# Editing a nanobody against a bacterial Imm33-like domain

The target was a bacterial Imm33-like domain-containing protein, possibly a single domain of it: MDRTQKVYVCIHVYEHKHPVKLVVHEDGDWMFLCGELHDDNPDNYKAIGVGHLLDWDPSLSEVLDLENNYEAERTGINSKWMRTNLLSSN

The starting binder was a 122-residue nanobody: QVQLQESGGGLVQAGGSLRLSCAKSGRTSGRYSVGWFRQAPGKEREFVAAIARFGGKTNYADSVKGRFTILRDKGMNTAYLQMNSLEPEDTAVYYCAASRRDRRLREEYLFWGQGTQVTVSS

A model of the two together, with the target as the first chain:
Amino acid sequence: MDRTQKVYVCIHVYEHKHPVKLVVHEDGDWMFLCGELHDDNPDNYKAIGVGHLLDWDPSLSEVLDLENNYEAERTGINSKWMRTNLLSSN
Amino acid sequence: QVQLQESGGGLVQAGGSLRLSCAKSGRTSGRYSVGWFRQAPGKEREFVAAIARFGGKTNYADSVKGRFTILRDKGMNTAYLQMNSLEPEDTAVYYCAASRRDRRLREEYLFWGQGTQVTVSS
């Protein structure tokens, strides 16, 4: 993934309040999220270059190969990622 | 595991309003989109409205656009369908459903409620 690739982050990740625990690759868009609930408000999401995220948390390099229409979740920074196919009900 | 339960159905006169609720137990609505579908007797279940997993973006079937509004309370695990200007053709069993995707396709919804009857009399 090019370091200038535009990705979306939740406000808690943007403000460095929470680590990334959920990564969504859906329909060509990338979201890096803290996993907490947010109000239904677009202002709770920001667009940045993925390079900034990698500078903040190098462990995110582990999920940059996430396939389109998958998500990856972990319980904390030191936990392994679990990948889920967004197109599968089971 | 997500469990869904609809409520708020009933009998209403044409031109009236009704609000349906979809209560979710388990994971919060922030990780699933919520869709409303309806099924009239002898017809296939059809898409009504959906709200996205994140950011609150909504989609509506053309037949309800401008009359129905889907809403969601963060942290209460409840989604709503506000139905205004009801017509007899809106009579159906209404189902809420949850999906990992923001699509209109019934097949992409993983969890379903049991349904609530809405009857609109003329």

The site combined a hydrophobic patch on the target's strands (Leu22, Val24, Met31, Leu33 and Tyr45), several acidic residues and the C-terminal tail. Initially, binder Phe54 in CDR2 rested on the patch, while binder Arg31, Arg53 and Arg72 formed salt bridges with target Glu73, Glu71 and Asp40, respectively. CDR3 reached target Asp27 and the tail.

Residues are numbered sequentially along each chain, not by an antibody scheme, and all edits were to the binder. Every structure and binding outcome below was computed rather than measured.

## 1. Candidate G30S/G55E/R100K/D102G

The G30S/G55E/R100K/D102G variant showed reduced predicted binding and could not be placed reliably on the target. In CDR3, Arg100 had rested against target Leu86, and Asp102 had sat near the like-charged target Glu26. Removing that repulsion should have helped, but G55E brought a new negative charge into CDR2 near target Asp40, which may have outweighed it. The starting design remained the running best.

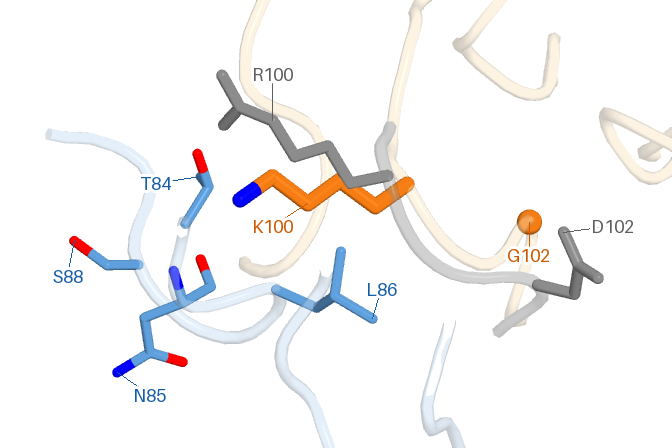
R100K and D102G laid onto the earlier pose near target Leu86 and Ser88, with old side chains gray, new ones orange and target residues blue. The close-ups each come from a single predicted structure, whose polar contacts are dashed; only those that persist from model to model count as bonds in the text.

## 2. Candidate T28L/R101K

On this prediction, T28L/R101K would make binding weaker, and no dependable pose emerged. Thr28 in CDR1 had made no lasting contact, whereas Arg101 in CDR3 had paired with target Asp27, hydrogen-bonded to Asn69 and touched Leu87. Lysine preserved the charge, so the contacts offered no clear explanation. Neither edit was kept.

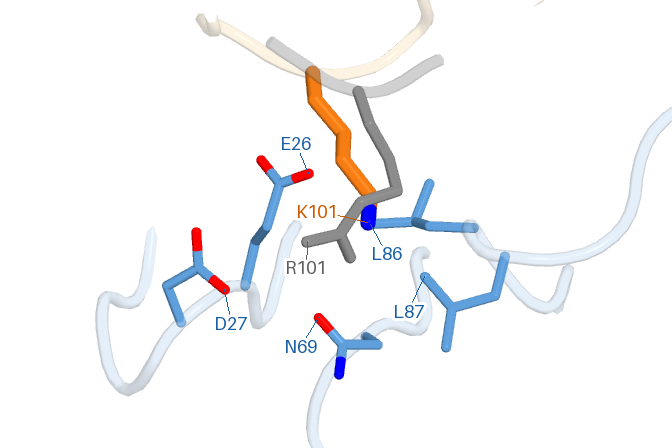
R101K beside target Asp27, Asn69 and Leu87.

## 3. Candidate A52S/G55R/G56A/D102F

Grafting A52S/G55R/G56A/D102F onto the running best greatly improved its predicted grip. In CDR2, Gly55 had only grazed the target, but Arg55 hydrogen-bonded to target Tyr8 and lay against Tyr8, Met31 and Tyr45. Ala56 settled against target Asp40, binder Lys57 gained a salt bridge to target Asp29, and Ser52 stayed clear of the interface. Phe102 hardly reached target Glu26 but removed the negative charge beside it.

Fuller packing and better charge matching probably both contributed, although no edit was isolated. All four were carried forward.

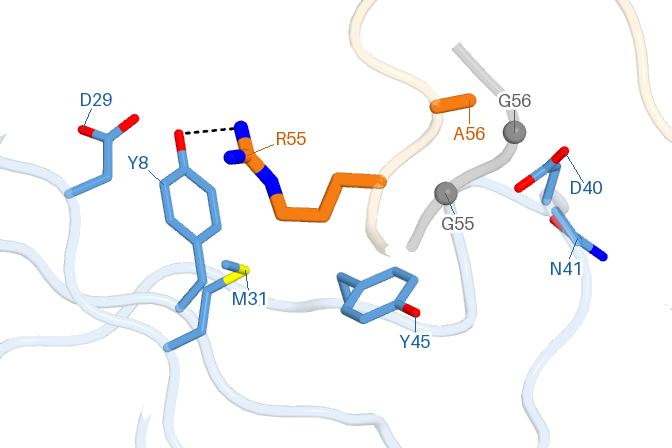
G55R and G56A with target Tyr8, Met31, Asp40 and Tyr45.

## 4. Candidate F54L/A56H/K57L/R103N

The F54L/A56H/K57L/R103N variant showed sharply reduced predicted binding, with no reliable placement. It shrank the Phe54 side chain on the hydrophobic patch and put a bulky ring where Ala56 had met target Asp40. It also removed the charges with which Lys57 and CDR3 Arg103 had bridged to target Asp29 and Asp27. The loss could not be assigned among these changes, and all were discarded.

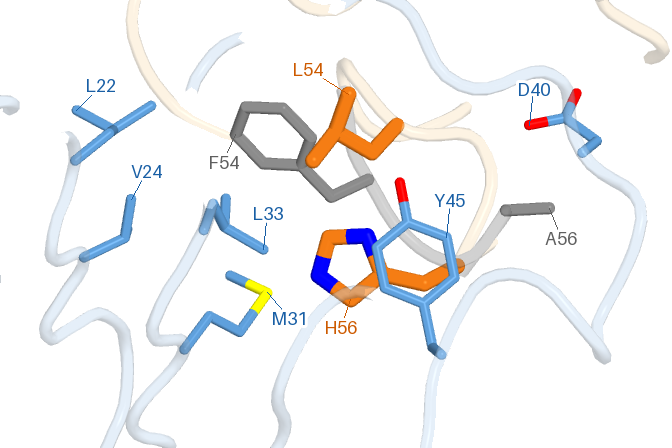
F54L and A56H laid onto the earlier pose beside target Met31, Leu33, Asp40 and Tyr45.

## 5. Candidate G30H/R103T

On this prediction, G30H/R103T would make binding stronger. Position 30 in CDR1 made no persistent contact before or after, and Thr103 gave up the salt bridge to target Asp27, which was therefore apparently dispensable. Elsewhere, binder Arg101 gained a hydrogen bond to target Asn69 and the Phe102 backbone gained one to target Glu26, although binder Phe54 left target Leu22. The benefit may have come indirectly, from a better-seated CDR3. This became the running best.

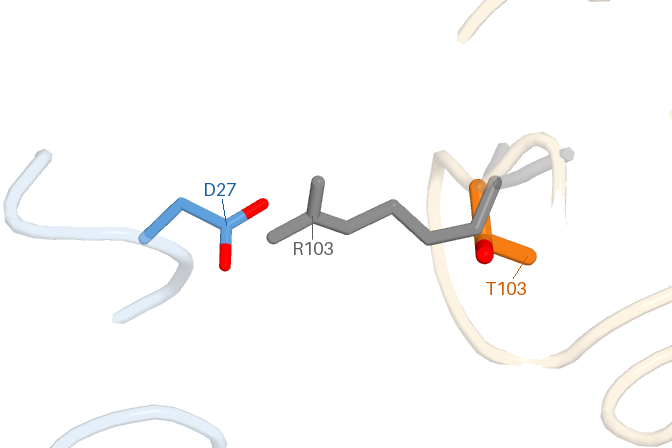
R103T beside target Asp27.

## 6. Candidate R31K/R55G

Grafting R31K/R55G onto the running best severely loosened its predicted grip and left the pose uncertain. Glycine lacked the side chain with which Arg55 had engaged target Tyr8 and Tyr45. In CDR1, lysine kept the charge that Arg31 had offered target Glu73, but with shorter reach. R55G was the more drastic change, though its share was not established, and the pair was dropped.

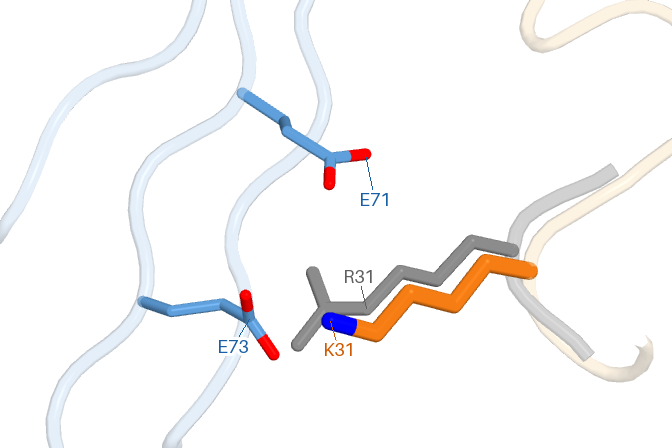
R31K laid onto the earlier pose near target Glu71 and Glu73.

## 7. Candidate F54Y/F102V

The F54Y/F102V variant showed much reduced predicted binding. Like phenylalanine, Tyr54 contacted target Met31, Leu33 and Tyr45, but its hydroxyl may have suited that nonpolar surface poorly. Val102 lost the backbone hydrogen bond to target Glu26, perhaps because branching near the backbone constrained CDR3, and binder Arg101 lost its bond to target Asn69. A new salt bridge from binder Arg53 to target Glu26 did not compensate, so the running best stood.

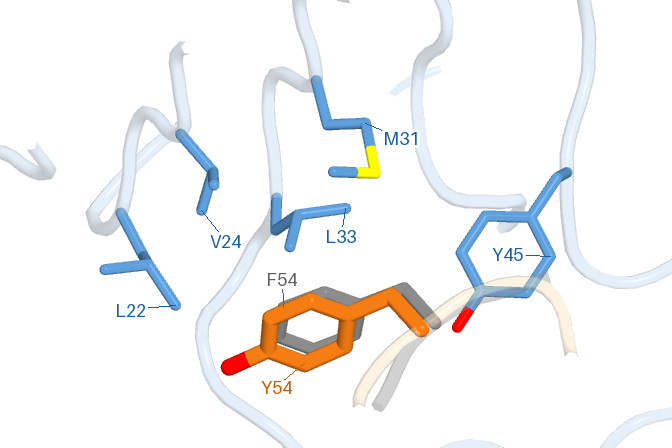
F54Y against target Met31, Leu33 and Tyr45.

## 8. Candidate R31Q/F54Y/A56G/R106P

On this prediction, R31Q/F54Y/A56G/R106P would make binding far weaker. Neutral Gln31 could not maintain the salt bridge to target Glu73, and Gly56 only brushed target Asp40. Tyr54 traded target Tyr45 for Leu22 and Val24, while framework Met76 lost its hold on target Leu37, Asp39 and Asp40. Position 106 in CDR3 remained out of contact.

These losses seemed to outweigh new contacts from binder His30 to target Leu37 and binder Arg55 to target Asp29. Nothing was retained.

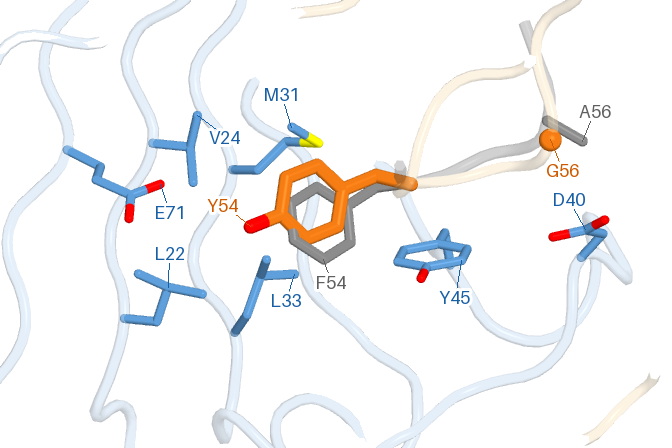
F54Y and A56G with target Leu22, Val24, Met31, Leu33 and Asp40.

## 9. Candidate R31H/I51V/K57Y/F102Y

Grafting R31H/I51V/K57Y/F102Y onto the running best markedly loosened its predicted grip, and no convincing complex formed in the model. Largely neutral histidine and tyrosine replaced the partners of target Glu73 and Asp29, a plausible cause on so acidic a surface. Ile51 in CDR2 had only skimmed target Asp40, and Phe102 had bonded through its backbone, so those edits were harder to judge. The candidate was set aside.

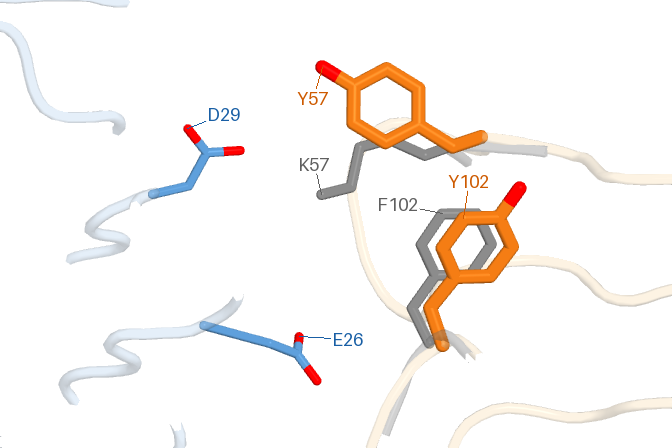
F102Y and K57Y with target Glu26 and Asp29.

## 10. Candidate R31L/R55Y

The R31L/R55Y variant showed a large drop in predicted binding and had no well-defined pose. Leucine offered no charge to target Glu73. Tyrosine could in principle stack with target Tyr8 and Tyr45, but it lacked the flexibility and positive charge of Arg55. Either change could have been responsible, and both arginines were kept.

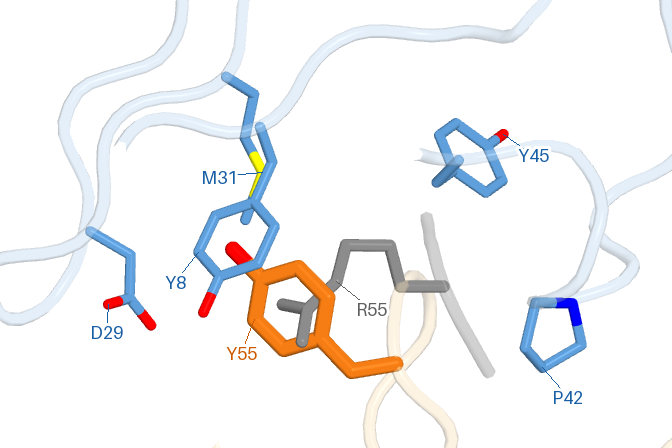
R55Y among target Tyr8, Asp29, Met31 and Tyr45.

## 11. Candidate R101K/L110I

On this prediction, R101K/L110I would make binding essentially no different. Lys101 preserved the salt bridge to target Asp27 and the hydrogen bond to Asn69, exchanging contact with Leu86 for Glu26. At the end of CDR3, Ile110 touched target Ser89 as leucine had, and binder Arg100 gained a hydrogen bond to target Thr84. Lysine thus seemed acceptable at 101, suggesting that candidate 2 had suffered from T28L or from its different background. The running best was unchanged.

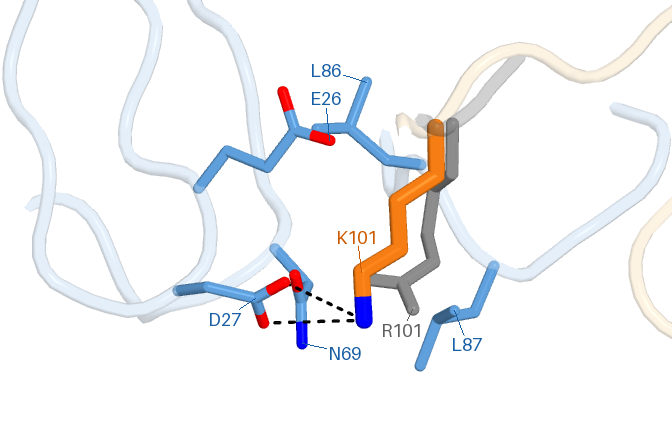
R101K with target Glu26, Asp27, Asn69 and Leu87.

## 12. Candidate K57A/L110M

Grafting K57A/L110M onto the running best substantially loosened its predicted grip. Met110 still reached target Ser89, but Ala57 lost the salt bridge to target Asp29, and binder Arg55 lost its hydrogen bond to target Tyr8. Although binder His30 picked up target Leu37, the pattern suggested that Lys57 had helped hold CDR2 in position. Neither edit went forward.

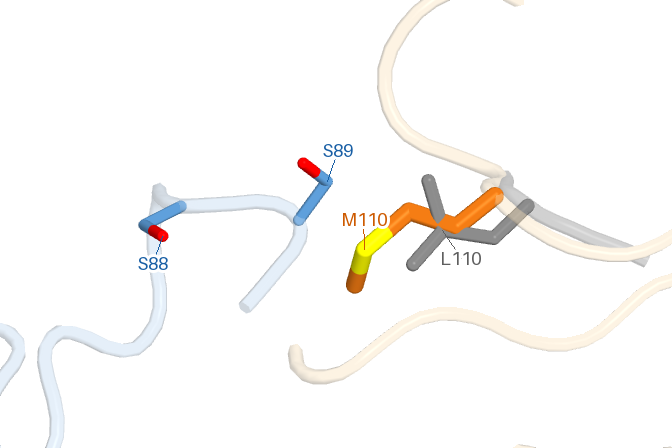
L110M beside target Ser88 and Ser89.

## 13. Candidate R101K/F102L

The R101K/F102L variant showed improved predicted binding. Lys101 kept arginine's contacts with target Asp27, Asn69, Leu86 and Leu87 and added Glu26, to which Leu102 retained the backbone hydrogen bond. Binder Arg100 gained hydrogen bonds to target Thr84 and the Asn85 backbone, and binder Glu108 met target Leu87.

Since R101K had changed little alongside L110I, the smaller Leu102 may have helped CDR3 settle against the tail, though it was never tried alone. Both edits joined the running best.

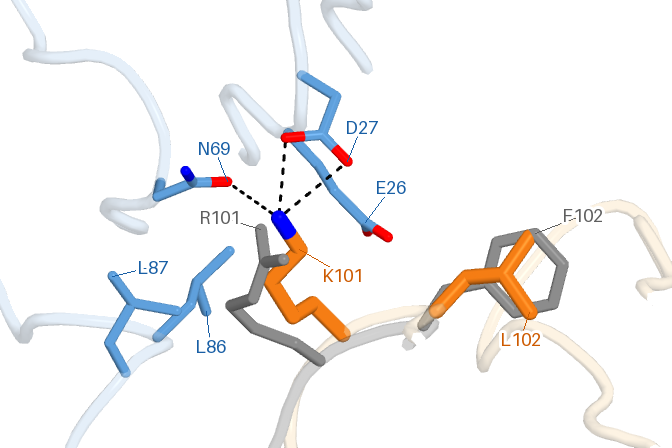
R101K and F102L with target Glu26, Asp27, Asn69, Leu86 and Leu87.

## 14. Candidate Y32F/F54N/R55L/E108Y

On this prediction, Y32F/F54N/R55L/E108Y would make binding much weaker, with no trustworthy pose. Small, polar asparagine was a poor chemical match for the patch that Phe54 had covered, and Leu55 could not hydrogen-bond to target Tyr8. These changes seemed likelier causes than those at CDR1 Tyr32, which had grazed target Ser89, or CDR3 Glu108, which had touched target Leu87. The candidate was dropped.

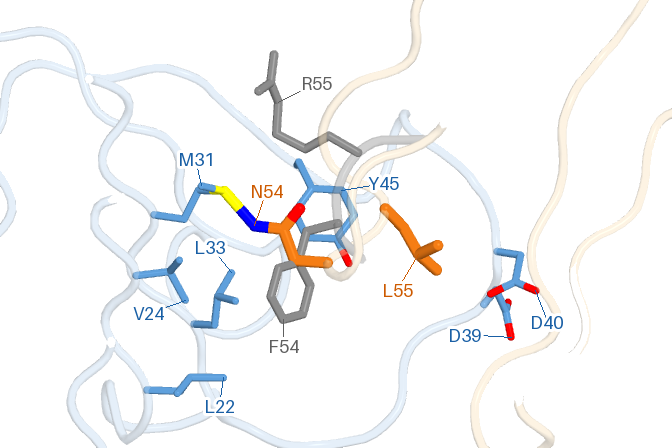
F54N and R55L near target Leu22, Met31, Leu33 and Tyr45.

## 15. Candidate Y32R/F54Y/R55K/L102I

Grafting Y32R/F54Y/R55K/L102I onto the running best greatly loosened its predicted grip. Arg32 found no stable partner, and Tyr54 exchanged target Leu22 and Tyr45 for Val24. Lys55 still lay against target Tyr8 and Tyr45 but made no hydrogen bond. Ile102, branched like valine, lost the backbone bond to target Glu26.

Binder Met76 also left target Asp39 and Asp40, and binder Arg100 lost a salt bridge to target Glu71. Gains elsewhere, including a bridge from binder Arg53 to target Glu26, apparently fell short. No edit was kept.

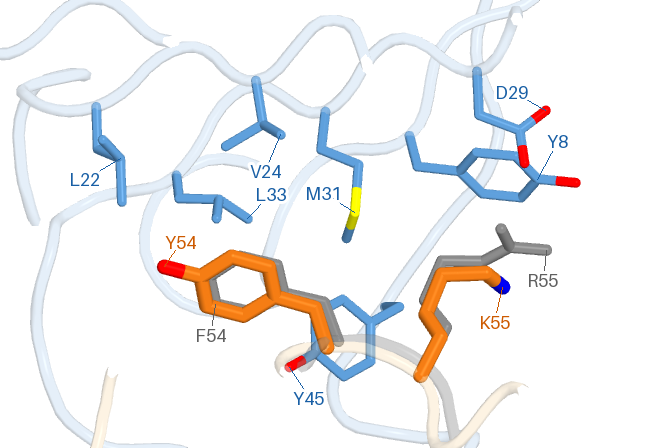
F54Y and R55K with target Tyr8, Val24, Met31, Leu33 and Tyr45.

## 16. Candidate R53Y/R100F

The R53Y/R100F variant showed severely reduced predicted binding, and its position on the target was unresolved. Both arginines, in CDR2 and CDR3, had bridged to target Glu71, and Arg100 had also hydrogen-bonded to target Thr84 and Asn85. Uncharged aromatic rings probably left this acidic residue without a partner. The running best stood.

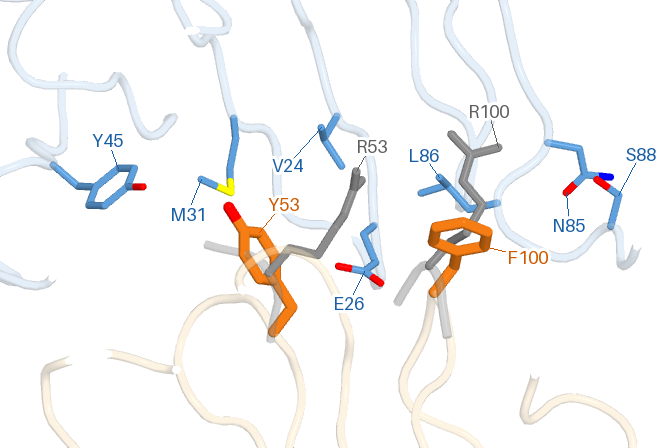
R100F and R53Y near target Glu26, Tyr45, Asn85 and Leu86.

## What the predictions favored

Candidate 13 was the best overall, with a confidently modeled interface and far stronger predicted binding than the starting design. It carried G30H/A52S/G55R/G56A/R101K/D102L/R103T: QVQLQESGGGLVQAGGSLRLSCAKSGRTSHRYSVGWFRQAPGKEREFVAAISRFRAKTNYADSVKGRFTILRDKGMNTAYLQMNSLEPEDTAVYYCAASRKLTRLREEYLFWGQGTQVTVSS

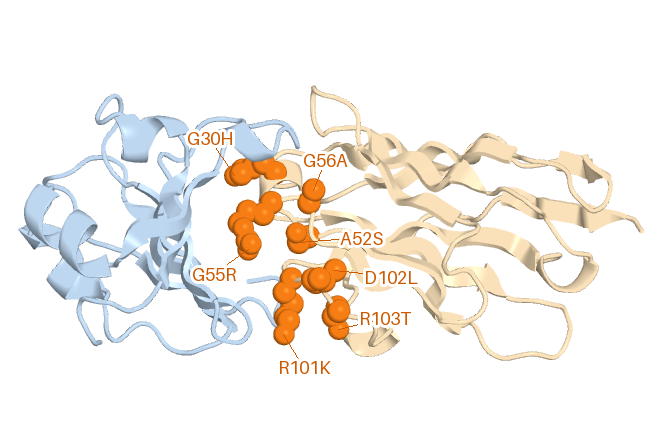
The final complex, with the target pale blue, the binder pale orange and side chains that differ from the start as orange spheres.

The predictions favored a nonpolar ring surrounded by well-placed positive charges. Binder Phe54 covered the target's hydrophobic patch, Arg55 engaged target Tyr8 and Tyr45, and a small Ala56 fitted against target Asp40. Binder Arg31 paired with target Glu73, Arg53 and Arg100 with Glu71, Lys57 with Asp29, and framework Arg72 with Asp40. Position 101 accepted arginine or lysine opposite target Asp27, whereas 103 needed no charge. Leucine suited 102, and framework Met76 and CDR3 Leu110 supplied nonpolar contacts with the target's Leu37 to Asp40 loop and its tail, respectively.

Because edits always came in groups, the cautions applied to patterns rather than to proven single effects. The predictions favored avoiding any replacement of binder Phe54 or Arg55, even by tyrosine or lysine, and any loss of charge at 31, 53, 57 or 100. They also favored keeping acidic side chains away from 55 and 102, and valine or isoleucine away from 102.